The target is the flagellar basal-body rod protein FlgC from Legionella.

Target sequence: MSLNNVFDITGSALVAETSRLTTSASNMSNANVVTGNPDDTYKPQYPVFKTVQDEAQLWMDKQVKAGVEVSDIYESEAEPIKQYDPDNPLADADGFVYAPNVNYVAEIANIISASKAYQMNLEVLNTSKQLIQRTLQLGQ

Starting minibinder sequence: SEINEYIGAKYVEIASILEEIFEQAMETLGEDEPELTEQILKMIESVAEAVLKSLKSNGIDNPELVKRLEELLKKVRAKL

Structure prediction before any mutation:
Amino acid sequence: MSLNNVFDITGSALVAETSRLTTSASNMSNANVVTGNPDDTYKPQYPVFKTVQDEAQLWMDKQVKAGVEVSDIYESEAEPIKQYDPDNPLADADGFVYAPNVNYVAEIANIISASKAYQMNLEVLNTSKQLIQRTLQLGQ
Amino acid sequence: SEINEYIGAKYVEIASILEEIFEQAMETLGEDEPELTEQILKMIESVAEAVLKSLKSNGIDNPELVKRLEELLKKVRAKL
């Protein structure tokens, strides 16, 4: 495995982790936004991963390098959480509001875990770049 | 509340990690990888804004954390 390959793989990992972070951040920031109509409630978002295998041929001889890419973002079909809050101006006729079906604590934990992985990948990228630069200096 | 204290502590941790990612991105990528740098900065902006919105909506009173996140956002937006 060459230093250039580590650099490219780590860069691709950073791109993939960005989608995980931004969807979790969206879910977290919208978790407390209630509506009076369940059809209007924020739907949690999650990355869609697909295997990049046959298209890897366009990237030279990549069939042995099958991987996973984020291809899209999907909205969850989980039902909104019904909450009794009759004093809320948004409550329906029965006194209920509807909250996104988001596990708030889990999203926070996911953001922390993904941010640490992101930070570690950035450290690997930095080290790889420094090693490439030192190798070029020594070859002079 | 105890739940709000827990959430607040986790947000301090997230803020610290985002600050470190920002410094590493500026140090490592800067001019060499402008498209990746922009992507990293937009990610930091998105997460920092989400934390600020959540602090407000949950009534978590941590003015030092708010100041840290607002300063980070200012730095990030200046580079975008």

Structures and outcomes alike are computed, so each verdict rests on a predicted interface and not on an experiment.

The first candidate combines Y11->L and I17->L in helix 1 of the binder and far outperforms the starting design in silico. L11 keeps the tyrosine's contact with target M28 but gives up target I108 and a hydrogen bond to target Y104. Position 17 stays against target S115 and shifts from K116 to the nonpolar I112. The leucines may let the helix seat more snugly, though neither can be credited alone. This candidate becomes the template, the design on which further changes are made.

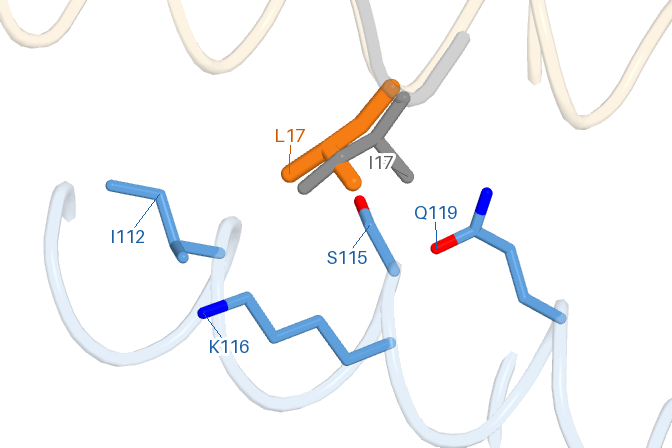
The binder's I17->L change near target I112, S115, K116 and Q119, with the old side chain gray, the new one orange and target residues blue. Here and below, any dashes link polar atoms that lie close in one sampled model; the discussion ignores those that don't recur across predictions.

With M43->W and V47->Y in helix 2, predicted affinity falls sharply. In the template, M43 lies against target T18, L21, T22 and Y118, while V47 meets target L21 and A25. The candidate cannot be placed reliably on the target. Two large aromatic rings probably exceed the space available, but either could be responsible.

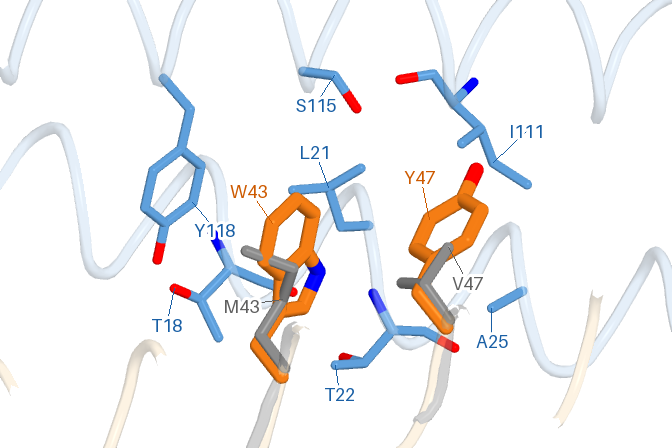
M43->W and V47->Y laid onto the template's pose, with target T18, L21, T22, A25 and Y118.

L17->F, in helix 1, gives a much poorer predicted binder. The ring touches target S115, K116 and Q119 but loses the leucine's contact with target I112. The salt bridge from binder E13 to target K116 also disappears, as does the hydrogen bond from binder Q24 to target Q119. A bulky group here seems to disturb its polar neighbors, and the template keeps leucine.

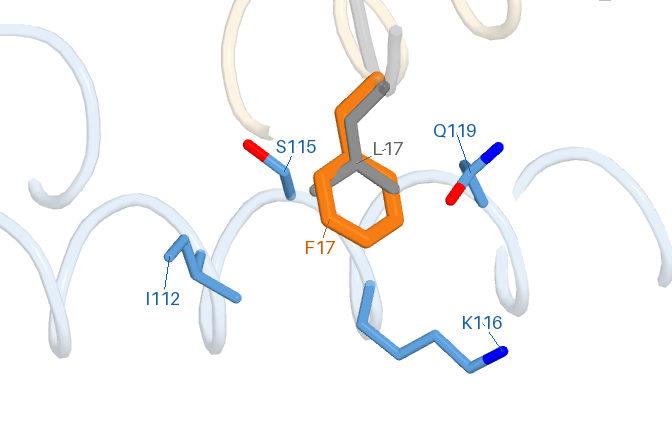
L17->F beside target I112, S115, K116 and Q119.

Pairing K10->I in helix 1 with K53->T in helix 2 is predicted to be very harmful. K10 normally rests on target I108 and I112, and K53 lies against target S29 and hydrogen-bonds to its backbone. No dependable binding mode emerges for the candidate. Lysine offers a long hydrocarbon stem as well as a charge, and shorter, branched residues may lack that reach, although the two effects cannot be separated.

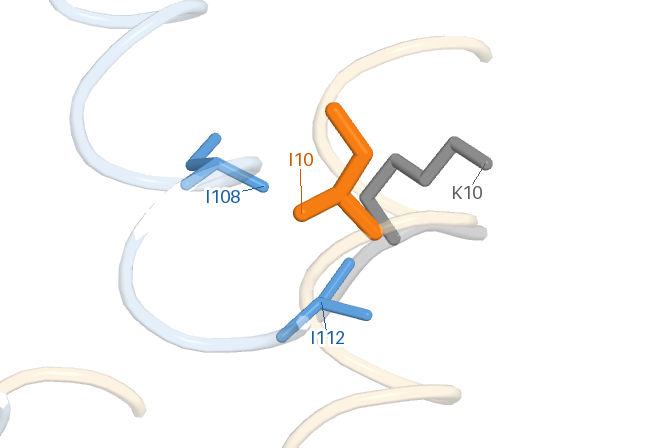
K10->I next to target I108 and I112.

The charge reversal E20->K, in helix 1, is predicted to weaken binding. Glutamate forms a hydrogen bond with target Q119, whereas lysine merely rests against it, and binder Q24 loses its bond to the same residue. A lysine side chain cannot accept a hydrogen bond, which may make it a less suitable partner for this amide.

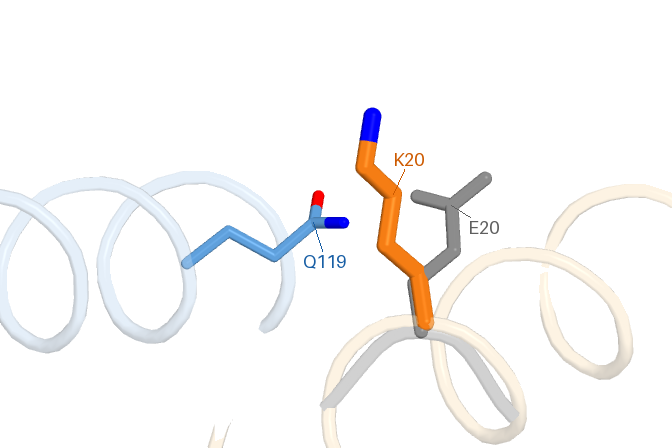
E20->K alongside target Q119.

A candidate carrying I14->F in helix 1 underperforms badly in silico. The template's isoleucine sits against target I111 and I112, a close match of aliphatic surfaces. With phenylalanine the modelled complex is too uncertain to yield contacts, but a plausible reading is that the rigid ring does not fit, hydrophobic though it is.

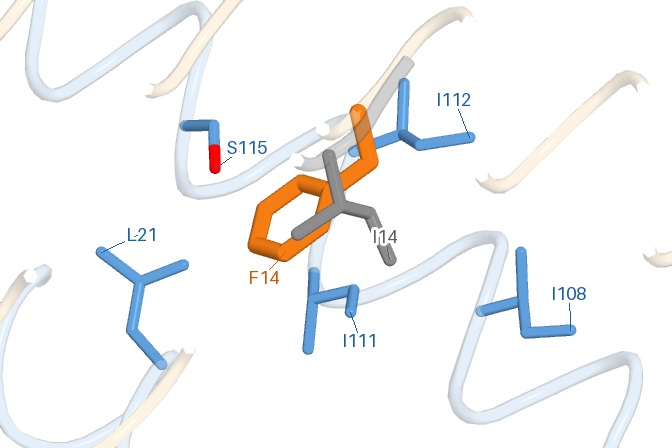
I14->F among target L21, I108, I111, I112 and S115.

In helix 2, A50->G is predicted to be harmful. Alanine sets its methyl group against target A25, while glycine only grazes target A25, M28 and S29, and the bond between binder Q24 and target Q119 is lost. The cost may come from the missing methyl contact, from glycine's tendency to loosen a helix, or from both.

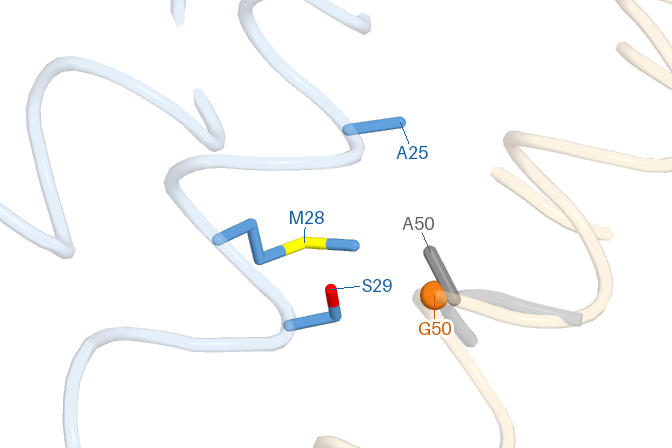
A50->G opposite target A25, M28 and S29.

With I21->R in helix 1, predicted affinity falls. Isoleucine contacts target S115, Y118 and Q119, and arginine retains only Y118 and Q119. Binder E20 and Q24 both stop hydrogen-bonding to target Q119, and binder T28 leaves target L125. A long, charged side chain appears to unsettle a site that a compact nonpolar one fills neatly.

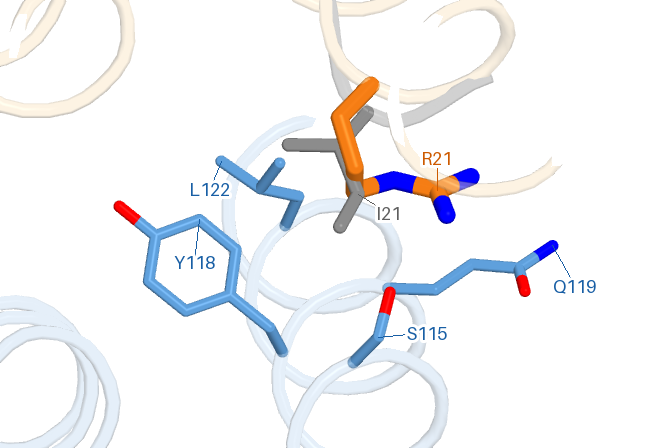
I21->R with target S115, Y118, Q119 and L122.

L17->T is predicted to weaken binding greatly. Leucine covers target I112 and S115, but the threonine candidate has no trustworthy placement. Threonine is shorter, more polar and less suited to a helix. Together with the phenylalanine result, this suggests that position 17 needs a medium-sized aliphatic side chain.

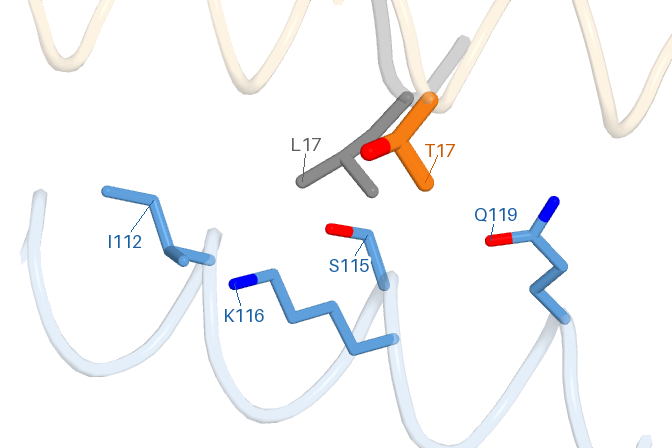
L17->T facing target I112, S115, K116 and Q119.

L29->M, near the end of helix 1, is predicted to be harmless, with no clear gain. Methionine settles onto target L122 and L125, which leucine only brushes, and binder T28 gains a hydrogen bond to target N126. Losses elsewhere may offset this, including the contact of binder M43 with target T22. The bond from binder Q24 to target Q119 also goes, so its loss alone is unlikely to explain the poorer candidates. The template retains L29.

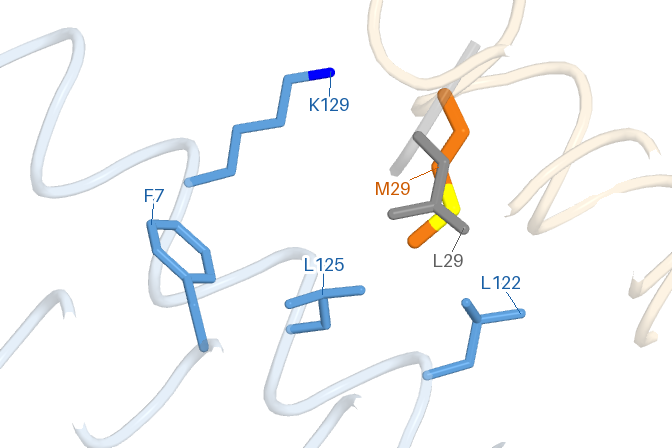
L29->M near target F7, L122, L125 and K129.

Combining E20->K with Q24->K, a turn further along helix 1, yields a far poorer predicted binder. Both original residues hydrogen-bond to target Q119, and neither lysine does: K20 lies against it, while K24 touches target L122 and E123. New contacts elsewhere, such as binder I21 with target L122, do not compensate. The drop is larger than for E20->K alone, which suggests that K24 adds a cost in this setting, perhaps by placing like charges close together.

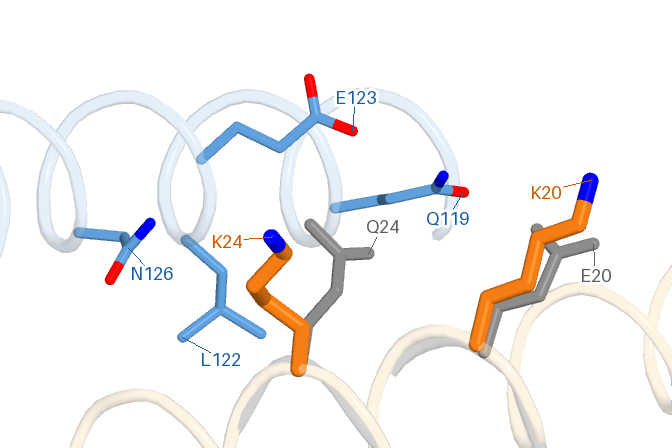
E20->K and Q24->K with target Q119, L122, E123 and N126.

The helix 2 change S54->I underperforms by a wide margin in silico. Serine's hydrogen bond to target Y104 gives way to nonpolar contact with target M28 and Y104, and binder L11 loses its own contact with M28. The site seems to favor a small hydroxyl-bearing residue over a larger one that may crowd out a neighbor.

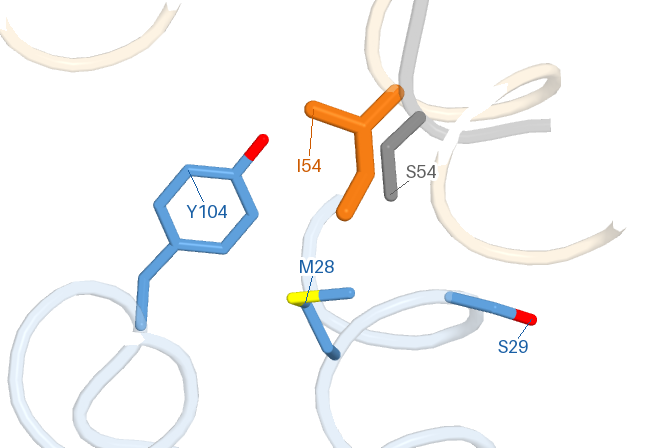
S54->I beside target M28, S29 and Y104.

With M43->Q, also in helix 2, predicted affinity falls steeply. Glutamine still reaches target T18, L21 and T22 and even adds a hydrogen bond to T22, but it lacks methionine's contact with target Y118. Binder V47 also parts from target A25. Since glutamine and methionine are similar in length, the likely problem is a polar amide in a site that prefers a nonpolar occupant.

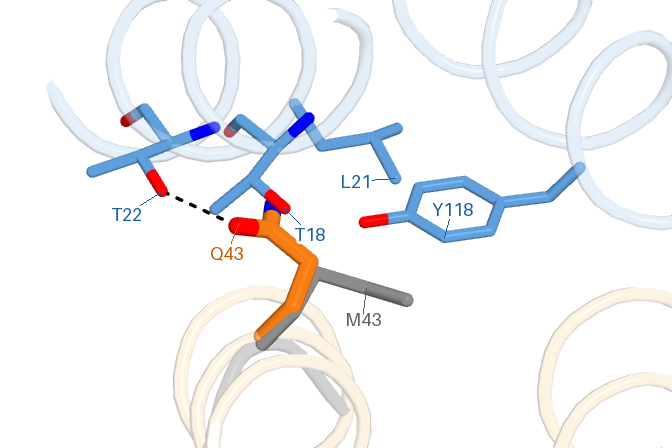
M43->Q among target T18, L21, T22 and Y118.

A25->L, in helix 1 of the binder, is predicted to be strongly harmful. The alanine only skims target L122, and with leucine the position of the binder becomes uncertain. So light a contact does not explain the drop. Possibly there is no room for a larger side chain, either at the interface or within the binder's own fold.

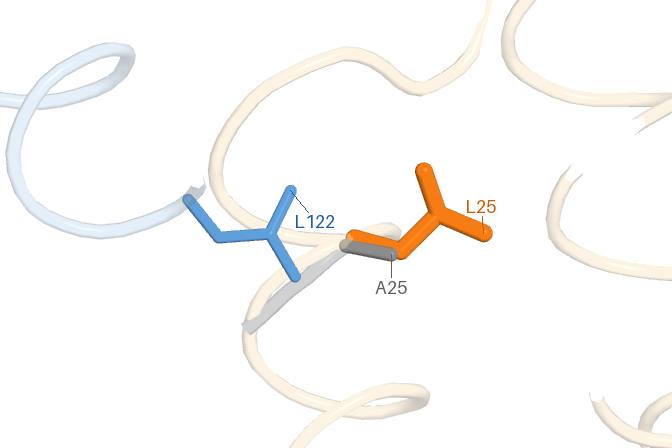
The binder's A25->L change next to target L122.

Together, K10->I and E13->K in helix 1 make a much poorer predicted binder. In the template, K10 rests on target I108 and I112, while E13 touches target I112 and forms a salt bridge with target K116. The candidate's complex is too uncertain to interpret, but a lysine at position 13 would be expected to repel K116. K10->I, shared with the earlier K53->T candidate, may also contribute, though neither pairing isolates it.

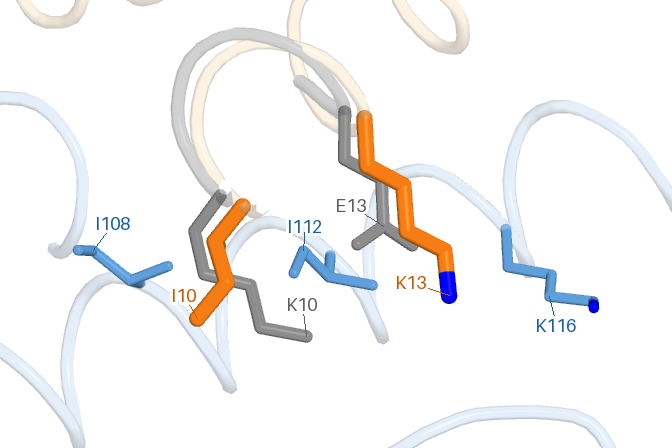
K10->I and E13->K beside target I108, I112 and K116.

N58->R, in helix 2, is predicted to strengthen binding. Asparagine hydrogen-bonds to target Y104, whereas arginine lies against that residue without the bond. Its long stem and flat, charged tip are well suited to an aromatic surface, which may account for the gain. The candidate becomes the template, now carrying L11, L17 and R58.

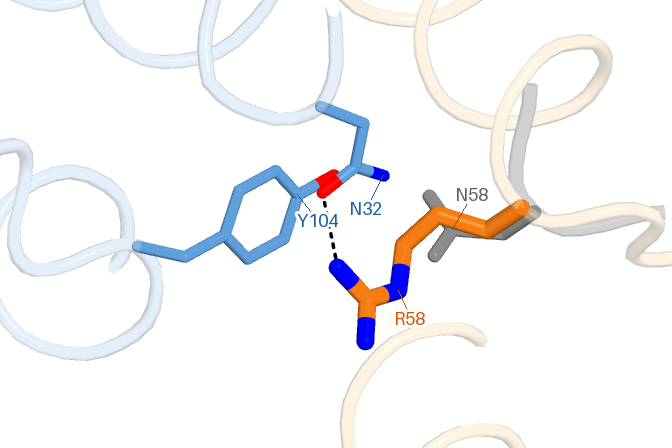
N58->R near target N32 and Y104.

On this template, I40->A in helix 2 gives a better predicted binder. Isoleucine presses against target Y118, which alanine scarcely reaches. Binder L29 takes over from binder Q24 in contacting target L122, while binder E33 and L36 lose touch with target F7 and L14, respectively. These shifts are mostly losses and do not readily explain the result, though less bulk might ease the fit around target Y118. A40 is carried into the template.

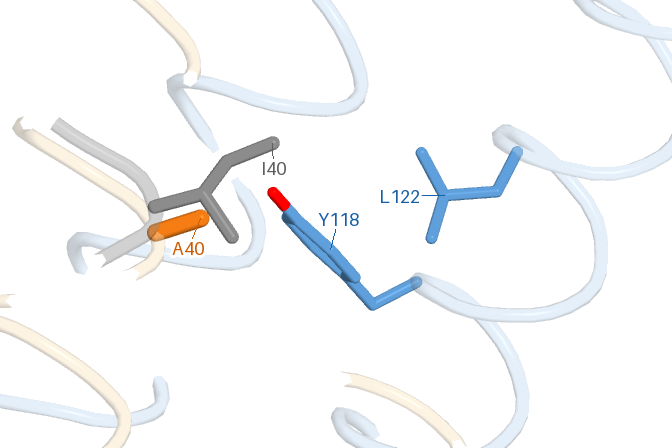
I40->A with target Y118 and L122.

T28->I, in helix 1, leaves predicted affinity about level. Both side chains contact target L122, L125 and N126, and a backbone hydrogen bond with target K129 persists. Threonine and isoleucine share a branched shape, which seems to matter more here than the hydroxyl group. The change is not kept.

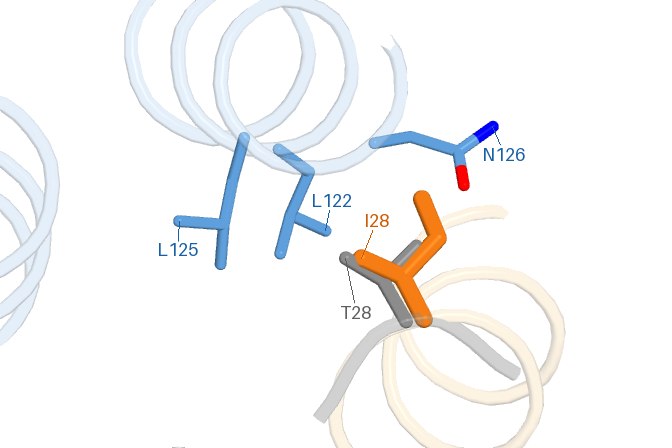
T28->I against target L122, L125 and N126.

E13->M, also in helix 1, is predicted to be neutral. Methionine preserves the contact with target I112 but cannot form glutamate's salt bridge to target K116. The bridge may contribute little, or the more hydrophobic contact may make up for it, and the template keeps E13.

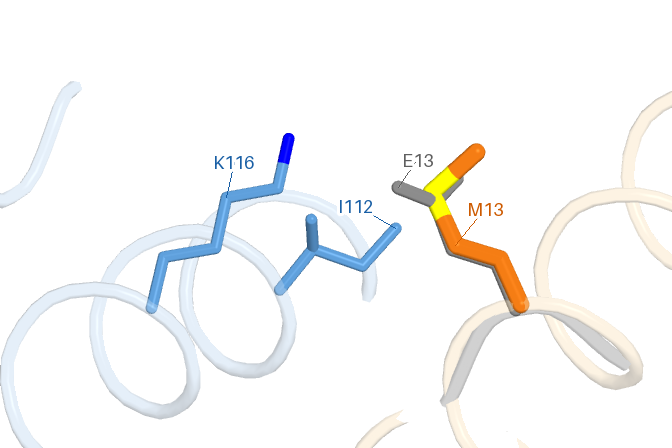
E13->M next to target I112 and K116.

The best design overall carries Y11->L, I17->L, I40->A and N58->R. It far outperforms the starting design in silico, and its interface is predicted with confidence.

Final minibinder sequence: SEINEYIGAKLVEIASLLEEIFEQAMETLGEDEPELTEQALKMIESVAEAVLKSLKSRGIDNPELVKRLEELLKKVRAKL

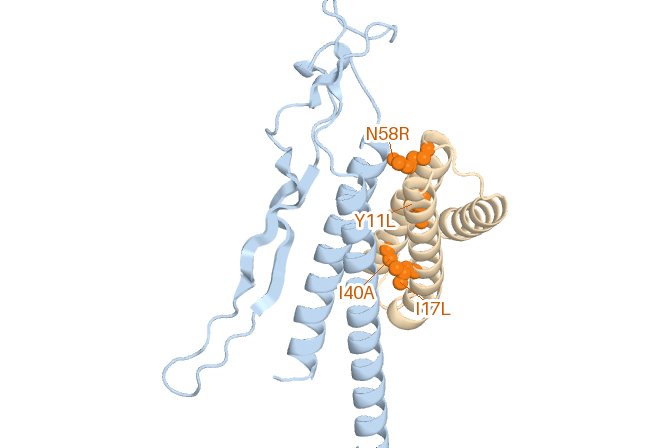
The whole final complex, with the target pale blue, the binder pale orange and the side chains that differ from the start as orange spheres.

Against FlgC, the predictions favor two helices presenting closely fitted, mostly aliphatic side chains. On helix 1, binder I14, L17 and I21 cover the target surface from I111 to Q119, and medium-sized nonpolar residues suit all three positions. Binder L11 meets target M28, although its benefit cannot be separated from that of L17. On helix 2, position 43 does best with a flexible, nonpolar methionine against target T18, L21, T22 and Y118. Alanine is preferred to a larger residue at binder positions 25 and 40, and to glycine at 50.

Around this core, the predictions favor hydrogen-bonding partners for target Q119 at binder positions 20 and 24, along with a small serine at 54 and an arginine at 58 against target Y104. There is some latitude on the binder, where methionine at 13 or 29 and isoleucine at 28 are each tolerated. The changes to avoid are aromatic rings at 14 or 17, or at 43 and 47 together; polar or charged residues at 17, 21 or 43; lysine at 20, alone or with another at 24; and a bulky nonpolar residue at 54. Binder K10 and K53 are safest retained and lysine at 13 is best avoided, though that evidence comes only from paired changes.